The problem at this site was one of mixed chemistry. The target, the bacterial transcriptional regulator MraZ, presents a greasy patch built from L69, L72, A36 and A39, with the aromatic rings of Y37 and Y97 beside it. Around that patch lie acids (D96, D99, E102, E123) and a few bases (R35, R68, R95). A binder has to cover the first without stranding charge against the second.

The scaffold was a nanobody, numbered here sequentially along the chain shown rather than by an antibody scheme. Structures and outcomes alike were computed, not measured: each verdict reflects how a structure prediction model rated that variant's interface with the target.

Target sequence: MIFSGEYEHRIDTQGRIAIPARFKTAFTDGIVLGRAYDACVIAYTPEEWERAASEIAKQPATSATARRLARLTFAGAFSANLDRIGRVVIPQQLRDYADLIEDVVIIGTGRFIEIWSSAAWAEERQTLDTEASAIAESAPSTPTENEQANGFVRNHQSESGE
Starting binder sequence: QVKLEESGGGSVQAGGSLRLSCAASGHIIRIIKSGWFRQVPGKEREGVARIRTKSGSTWYADSVRDRFTISQDNAKNTVYLQMNSLKLEDTAIYYCTLVAPLEDLGGFPVEVWGQGTQVTVSS

Predicted structure:
Amino acid sequence: MIFSGEYEHRIDTQGRIAIPARFKTAFTDGIVLGRAYDACVIAYTPEEWERAASEIAKQPATSATARRLARLTFAGAFSANLDRIGRVVIPQQLRDYADLIEDVVIIGTGRFIEIWSSAAWAEERQTLDTEASAIAESAPSTPTENEQANGFVRNHQSESGE
Amino acid sequence: QVKLEESGGGSVQAGGSLRLSCAASGHIIRIIKSGWFRQVPGKEREGVARIRTKSGSTWYADSVRDRFTISQDNAKNTVYLQMNSLKLEDTAIYYCTLVAPLEDLGGFPVEVWGQGTQVTVSS
């Protein structure tokens, strides 16, 4: 499945968030929640998690940077399942990391989804719009084309270290 | 390596004011957000205030809303907590935090914590 679009949601006081209905079938076999390189939560399908984790694990064990990155990535990753109505609990550690208190935005980034606080997403969208304007002087754009602003959106979508 | 240094803690009578400061030093590319947490020994740590560096957007716990103000001086990599109308229940260890990408981790953002500063409010 290719994940696309923005979806405004809320996180409840127990840390639960509803996955958009059109994304639910991608998570039938589970969901893996982790820290993104931006201050947001990344949610992988089990397949995409296995691919991303394999890339981190291939780094040489003699590299101190690689070992520290592996610890941050794997120790900060949480496997879960959607409940019967398509909700998942976001662990407190990840909610604190991404500032997920009440208003959130779920975005599709192609291979996975990201969960942002609404405030953090507004900041990121302003940055993307600024960069898109600087580059798009010679290229057409579409109404929702953060990703089509050429490399800008793709850079954000590929933060999982592929 | 990033280091946080808190200052401005101490003892004050109820109704008084204190201003906490947290200066970040070390190899910092940028700060994404900063905040203050507090902890009464034996109890869970609680978020007090947060500020997003770029937008200046703030959040406050209900227990401190309208009494505490978070602010920042980005040129000095410093975040402040102005605490007014202090109550006995504000007695705690206050911890400064920030989230920043670290260059030696390939830009992976981490949360850095200060050592804490004691605030004691007496009647």

The starting binder was the first reference. The model did not settle on a placement for it, so its contacts could not be read.

G107→W

Regarding the target, the G107→W mutant was predicted to be a worse binder than the reference, which stayed unchanged. G107 sits in CDR3 and has no side chain; tryptophan has the largest of all. That added bulk may have been hard to accommodate, but neither version had a reliable placement, so contacts could not confirm it.

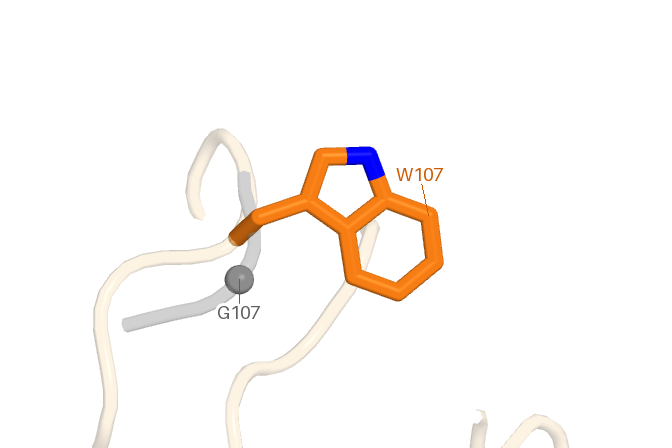
This close-up shows G107→W, old side chain gray and new one orange, with no target residue (blue in these views) close enough to be drawn. Throughout, dashed lines are the polar contacts of just the one model drawn; the text goes by what most predictions agree on, which may be fewer bonds.

L105→I with G107→Y

In the presence of L105→I and G107→Y, both in CDR3, predicted binding to the target appeared diminished, and neither change was kept. L105→I only reshaped an aliphatic side chain, whereas G107→Y put a large ring where there had been none. The pair was not separated, and again no dependable contacts were available to explain the result.

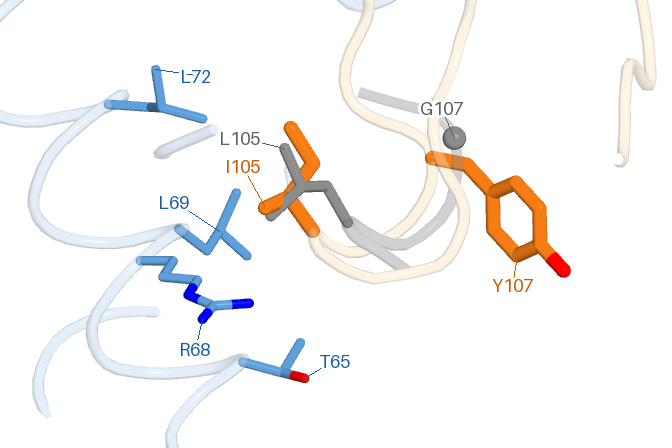
This close-up shows L105→I and G107→Y with target residues T65, R68, L69 and L72.

K33→R

With K33→R in CDR1, the complex with the target was predicted to be far more stable, and the mutant became the reference. K33 had no readable contacts. R33 hydrogen-bonded to the backbone of the target's D96, and packed against and formed a salt bridge with D99. Both side chains are positively charged, so charge alone does not account for the gain; the hydrogen bond at D96 probably contributed.

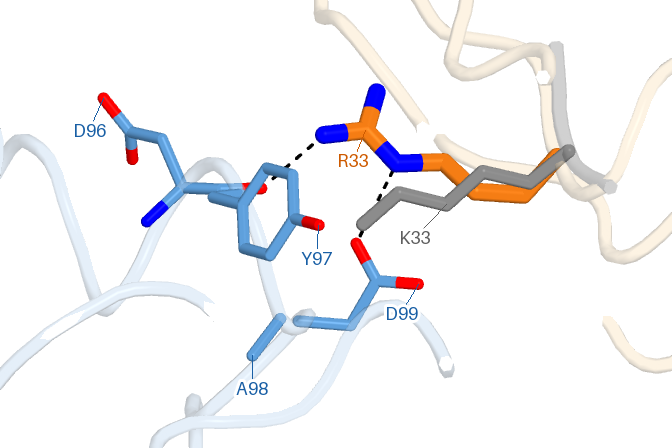
This close-up shows K33→R with target residues D96, Y97, A98 and D99.

V99→E with E111→W

In simulations of the complex with the target, the V99→E, E111→W mutant was predicted to bind far less favorably than the reference, so both CDR3 changes were dropped. V99 had lightly touched the target's A39 and Y97, and E111 had grazed R35, D96 and Y97. The mutant gave no trustworthy placement. A charged side chain at 99 probably suited the small, greasy A39 poorly, but the two changes were not tested apart.

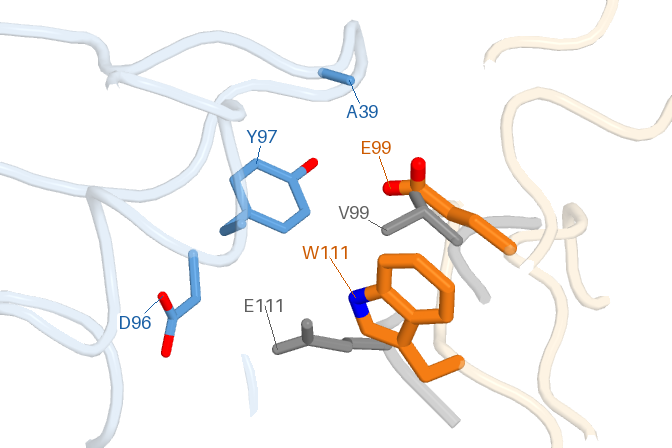
This close-up shows V99→E and E111→W with target residues A39, D96 and Y97.

S57→H with V99→L

Evaluated S57→H in CDR2 and V99→L in CDR3. This binder was predicted to bind more strongly than the reference, and both changes were carried forward. S57 had only brushed the target's A119, while H57 packed against it. V99's light contacts with A39 and Y97 gave way to firmer packing of L99 on Y97. Elsewhere, R50 lost its packing on I101. The larger side chains plausibly covered more surface, though the share owed to each is unknown.

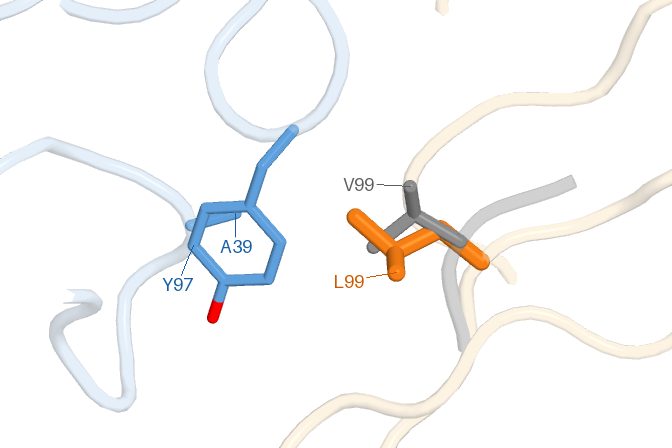
This close-up shows V99→L with target residues A39 and Y97.

K54→H with W59→L

Should the binder carry K54→H and W59→L, both in CDR2, its affinity for the target was predicted to fall by a large margin; the reference stood. K54 had packed on the target's E123, hydrogen-bonded to that residue's backbone and hydrogen-bonded to T127. H54 kept no steady contact. L59 still packed on I101, as W59 had. The visible loss was therefore at position 54, but the pairing leaves the cause open.

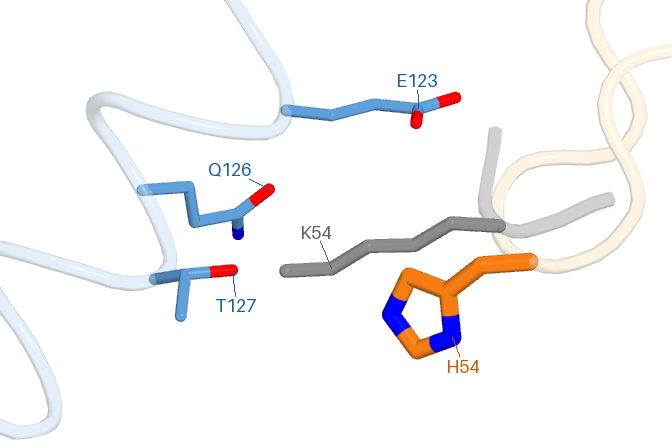
This close-up shows K54→H with target residues E123, Q126 and T127.

L99→W

Regarding the target, the L99→W mutant was predicted to be a far worse binder than the reference, and L99 was retained. L99 had packed on the target's Y97 from CDR3. With W99 the model no longer found a convincing placement. As this was a single change, the loss belonged to it; tryptophan's much greater size was probably too much for this spot.

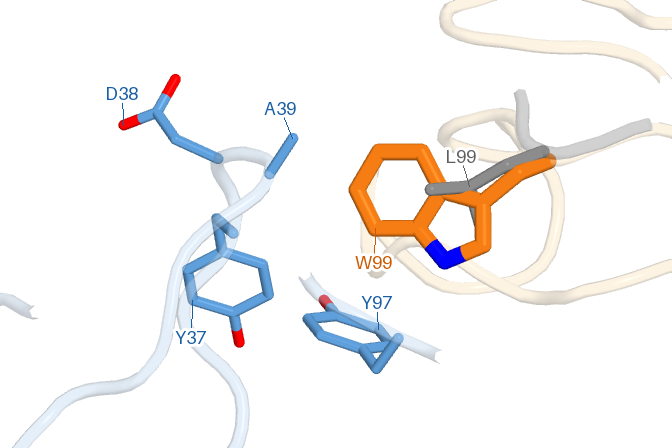
This close-up shows L99→W with target residues Y37, D38, A39 and Y97.

R50→G with L99→Y and F108→Y

In the presence of R50→G, L99→Y and F108→Y, predicted binding to the target appeared greatly diminished, and none was kept. R50, in CDR2, had formed salt bridges with the target's D96 and D99 and a hydrogen bond to D96's backbone. In CDR3, L99 had packed on Y97, and F108 on R35, Y37, L69 and L72. Glycine cannot replace arginine's charge, which probably hurt, but three simultaneous changes and an unreliable placement prevent any division of blame.

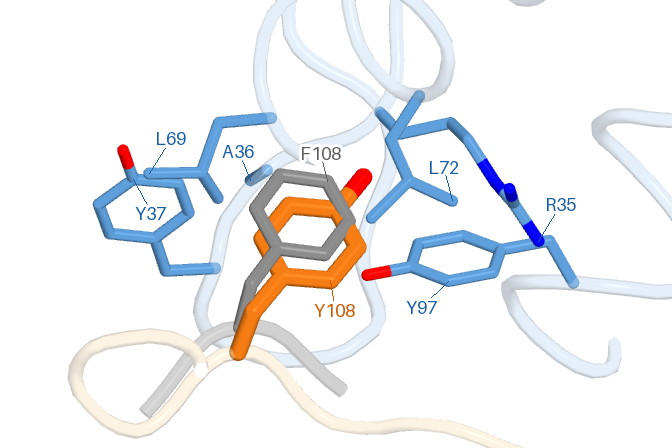
This close-up shows F108→Y with target residues R35, A36, Y37, L69, L72 and Y97.

R33→Y

With R33→Y in CDR1, the complex with the target was predicted to be about as stable as before, and R33 stayed in the reference. R33's salt bridge and packing with the target's D99 disappeared. Y33 kept the hydrogen bond to D96's backbone and added one to Y97's. Those polar contacts may have offset the lost charge pairing.

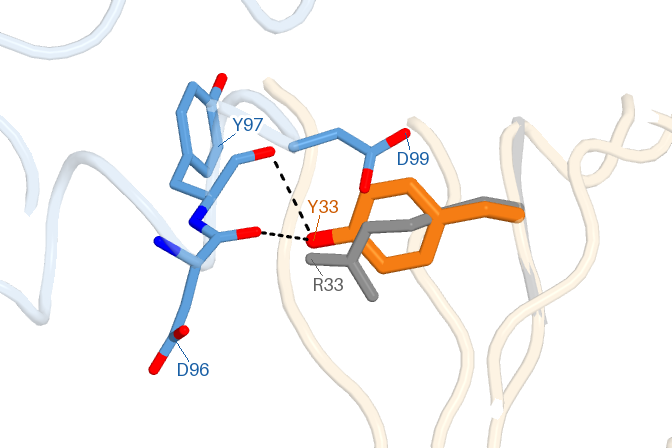
This close-up shows R33→Y with target residues D96, Y97 and D99.

I32→E with G106→N and F108→L

In simulations of the complex with the target, the I32→E, G106→N, F108→L mutant was predicted to bind less favorably than the reference, which was left as it was. In CDR1, I32 had packed on the target's A39; E32 made no steady contact. In CDR3, N106 lightly touched L69 as well as Y37, which G106 had already grazed. L108 kept Y37 and L72 but lost R35 and L69. Swapping a greasy side chain for an acid at 32 probably cost something, though its share cannot be isolated.

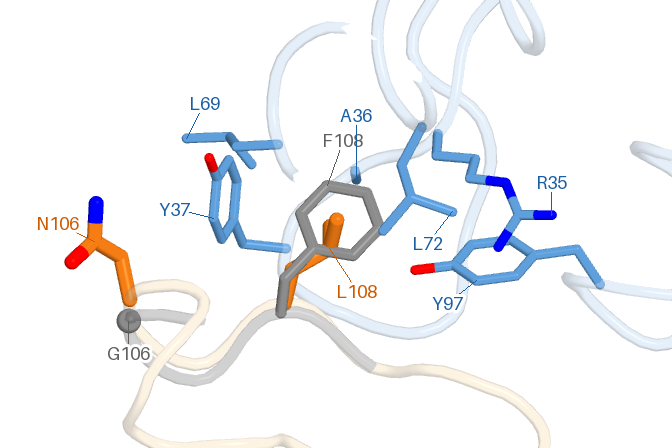
This close-up shows G106→N and F108→L with target residues R35, A36, Y37, L69, L72 and Y97.

H57→V with P109→A

Evaluated H57→V in CDR2 and P109→A in CDR3. This binder was predicted to bind far more weakly than the reference, and neither change was adopted. V57 still packed on the target's A119, as H57 had. P109 had packed on Y37 and Y97; the smaller A109 kept only Y97. That lost packing may have contributed, but it looks modest beside so large a drop, and the pair was not split.

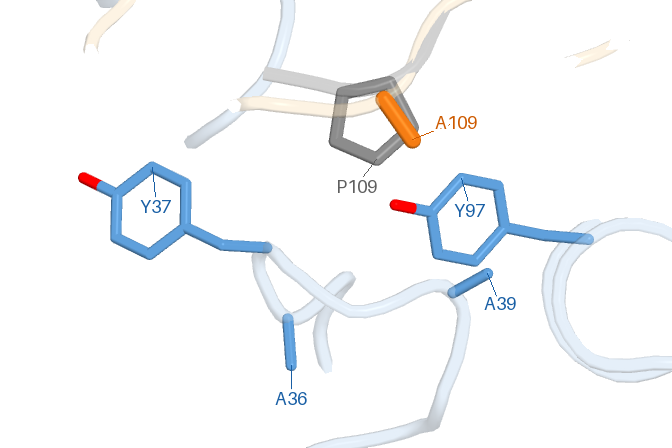
This close-up shows P109→A with target residues A36, Y37, A39 and Y97.

G106→Q

Should the binder carry G106→Q in CDR3, its affinity for the target was predicted to rise, and the mutant became the reference. G106 had only skimmed the target's Y37. Q106 packed on L69 instead. The gain belonged to this single change, and probably came from a longer side chain covering surface that glycine left open.

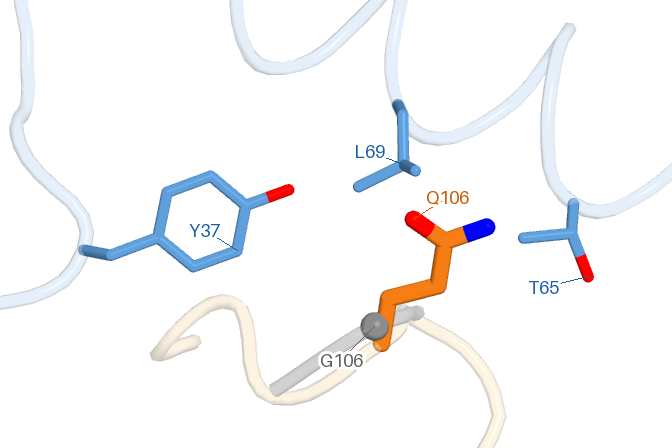
This close-up shows G106→Q with target residues Y37, T65 and L69.

K54→N with E111→P

Regarding the target, the K54→N, E111→P mutant was predicted to be a worse binder than the reference, so neither change was carried forward. K54, in CDR2, had hydrogen-bonded to the target's T127; the shorter N54 merely touched E123. Position 111, in CDR3, had no steady contact before or after. Elsewhere, R50 lost its salt bridge with D96, and L99 and P109 lost their packing on Y97. Those wider losses are consistent with the decline, but do not show which change caused it.

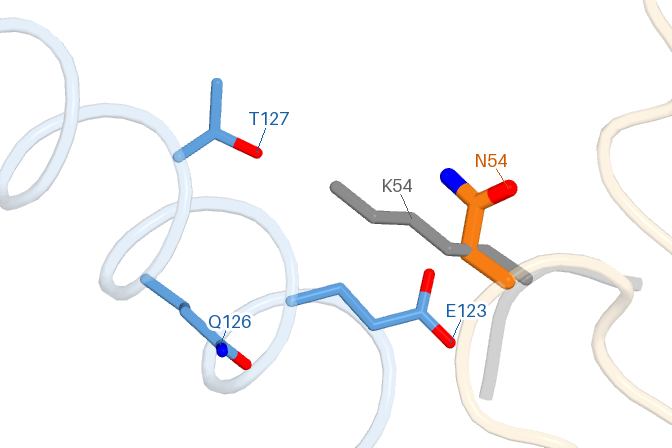
This close-up shows K54→N with target residues E123, Q126 and T127.

G107→E with F108→L

In the presence of G107→E and F108→L, both in CDR3, predicted binding to the target appeared diminished, and the reference was unchanged. E107 grazed the target's Y37 just as G107 had. L108 still packed on Y37, L69 and L72 but lost R35. Leucine lacks phenylalanine's flat aromatic face, a possible reason for the loss, though E107 may also have contributed.

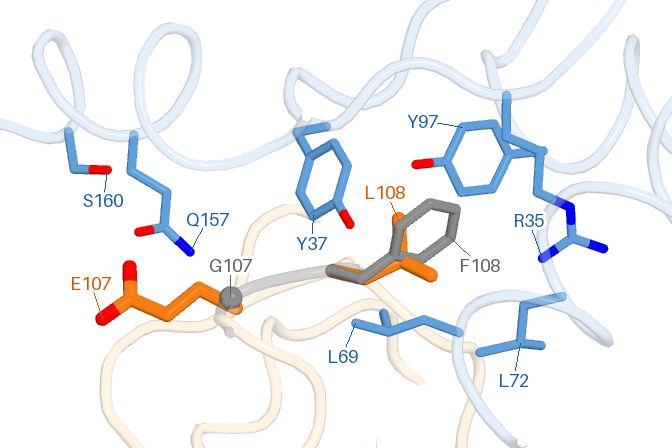
This close-up shows G107→E and F108→L with target residues R35, Y37, L69, L72, Y97, Q157 and S160.

K54→N with A100→V and E111→P

With K54→N, A100→V and E111→P together, the complex with the target was predicted to be more stable, and all three were carried forward. N54 again exchanged the hydrogen bond to T127 for a light touch on E123, and neither V100 nor P111 made steady contact. F37, in the framework, gained packing on D96, while R33 lost its hydrogen bond to Y97's backbone and R52 its packing on A119. The same reference with only K54→N and E111→P had fared worse, so adding A100→V made the difference in that setting. Its effect was probably indirect; the contacts do not explain it.

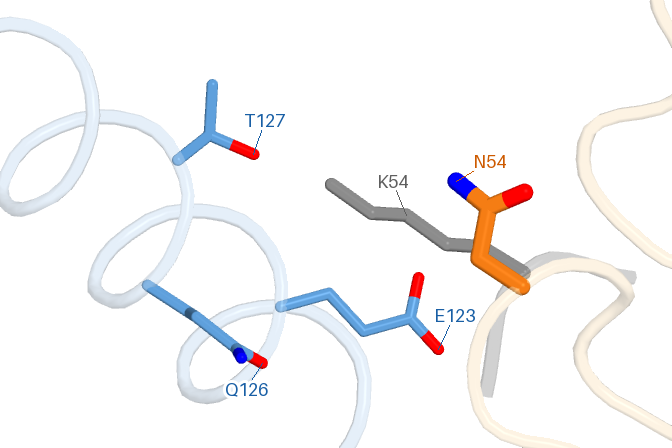
This close-up shows K54→N with target residues E123, Q126 and T127.

L99→N

In simulations of the complex with the target, the L99→N mutant was predicted to bind far less favorably than the reference, and L99 remained. L99 had packed on the target's Y97; with N99, no placement could be trusted. Asparagine is polar and offers less greasy surface, which probably explains the loss from this single change.

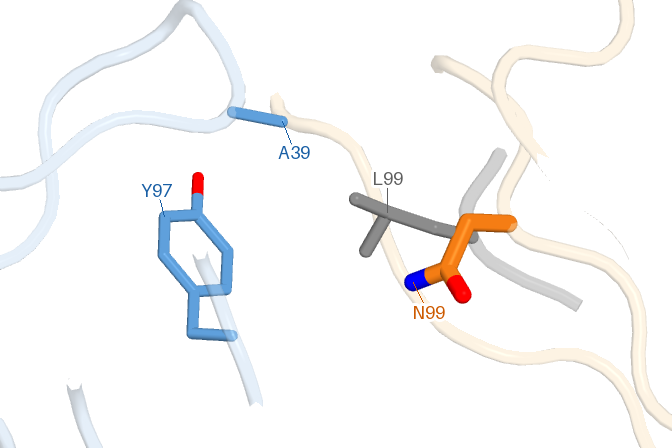
This close-up shows L99→N with target residues A39 and Y97.

I32→V

Evaluated I32→V in CDR1. This binder was predicted to bind about as strongly as the reference, and I32 was kept. The slightly smaller V32 only touched the target's A39, where I32 had packed. L105 gained packing on L72, while R52 lost its salt bridge with D99. Valine keeps the greasy character of isoleucine, which may be why little changed overall.

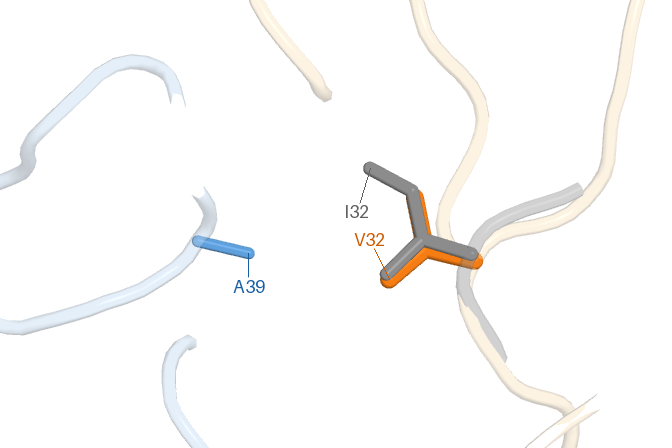
This close-up shows I32→V with target residue A39.

The best design

The best predicted binder was the one that combined K33→R, S57→H, V99→L, G106→Q, K54→N, A100→V and E111→P. It was rated far above the starting binder, and its modelled interface was confident.

Final binder sequence: QVKLEESGGGSVQAGGSLRLSCAASGHIIRIIRSGWFRQVPGKEREGVARIRTNSGHTWYADSVRDRFTISQDNAKNTVYLQMNSLKLEDTAIYYCTLLVPLEDLQGFPVPVWGQGTQVTVSS

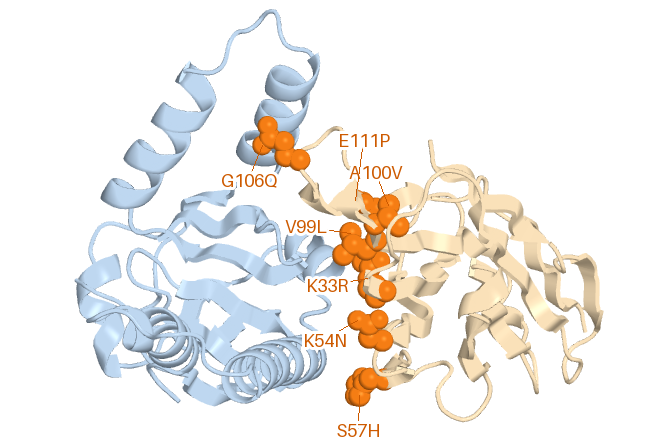
The whole final complex is shown with the target in pale blue, the binder in pale orange, and the side chains that differ from the start as orange spheres.

What this target wants from a binder

The predictions favored a greasy CDR3 flanked by basic residues. Position 99 was the most sharply tested: leucine packed on the target's Y97, while tryptophan and asparagine each failed badly alone. Glutamate and tyrosine also fared badly, though only alongside other changes. A mid-sized aliphatic side chain is the safest choice there.

F108 covered R35, Y37, L69 and L72, and every mutant that replaced it did worse, always with other changes present. Keeping it, along with P109 against Y37 and Y97, is prudent. Q106 added useful cover over L69. Position 107 is best left as glycine: tryptophan was worse alone, and tyrosine and glutamate were worse in combination.

On the acidic side, R50 and R52 paired with D96, D99 and E123, and R65 paired with E102. Removing R50's charge coincided with a large loss, but never in isolation. At 33, arginine and tyrosine were rated about equally, so a hydrogen bond to D96's backbone seems to matter more than a positive charge. At 32, isoleucine or valine suited A39; an acid is a risk.

H57 packed on A119, but its own value was never isolated. N54 and P111 were favorable only once V100 was present, so those three are best kept together.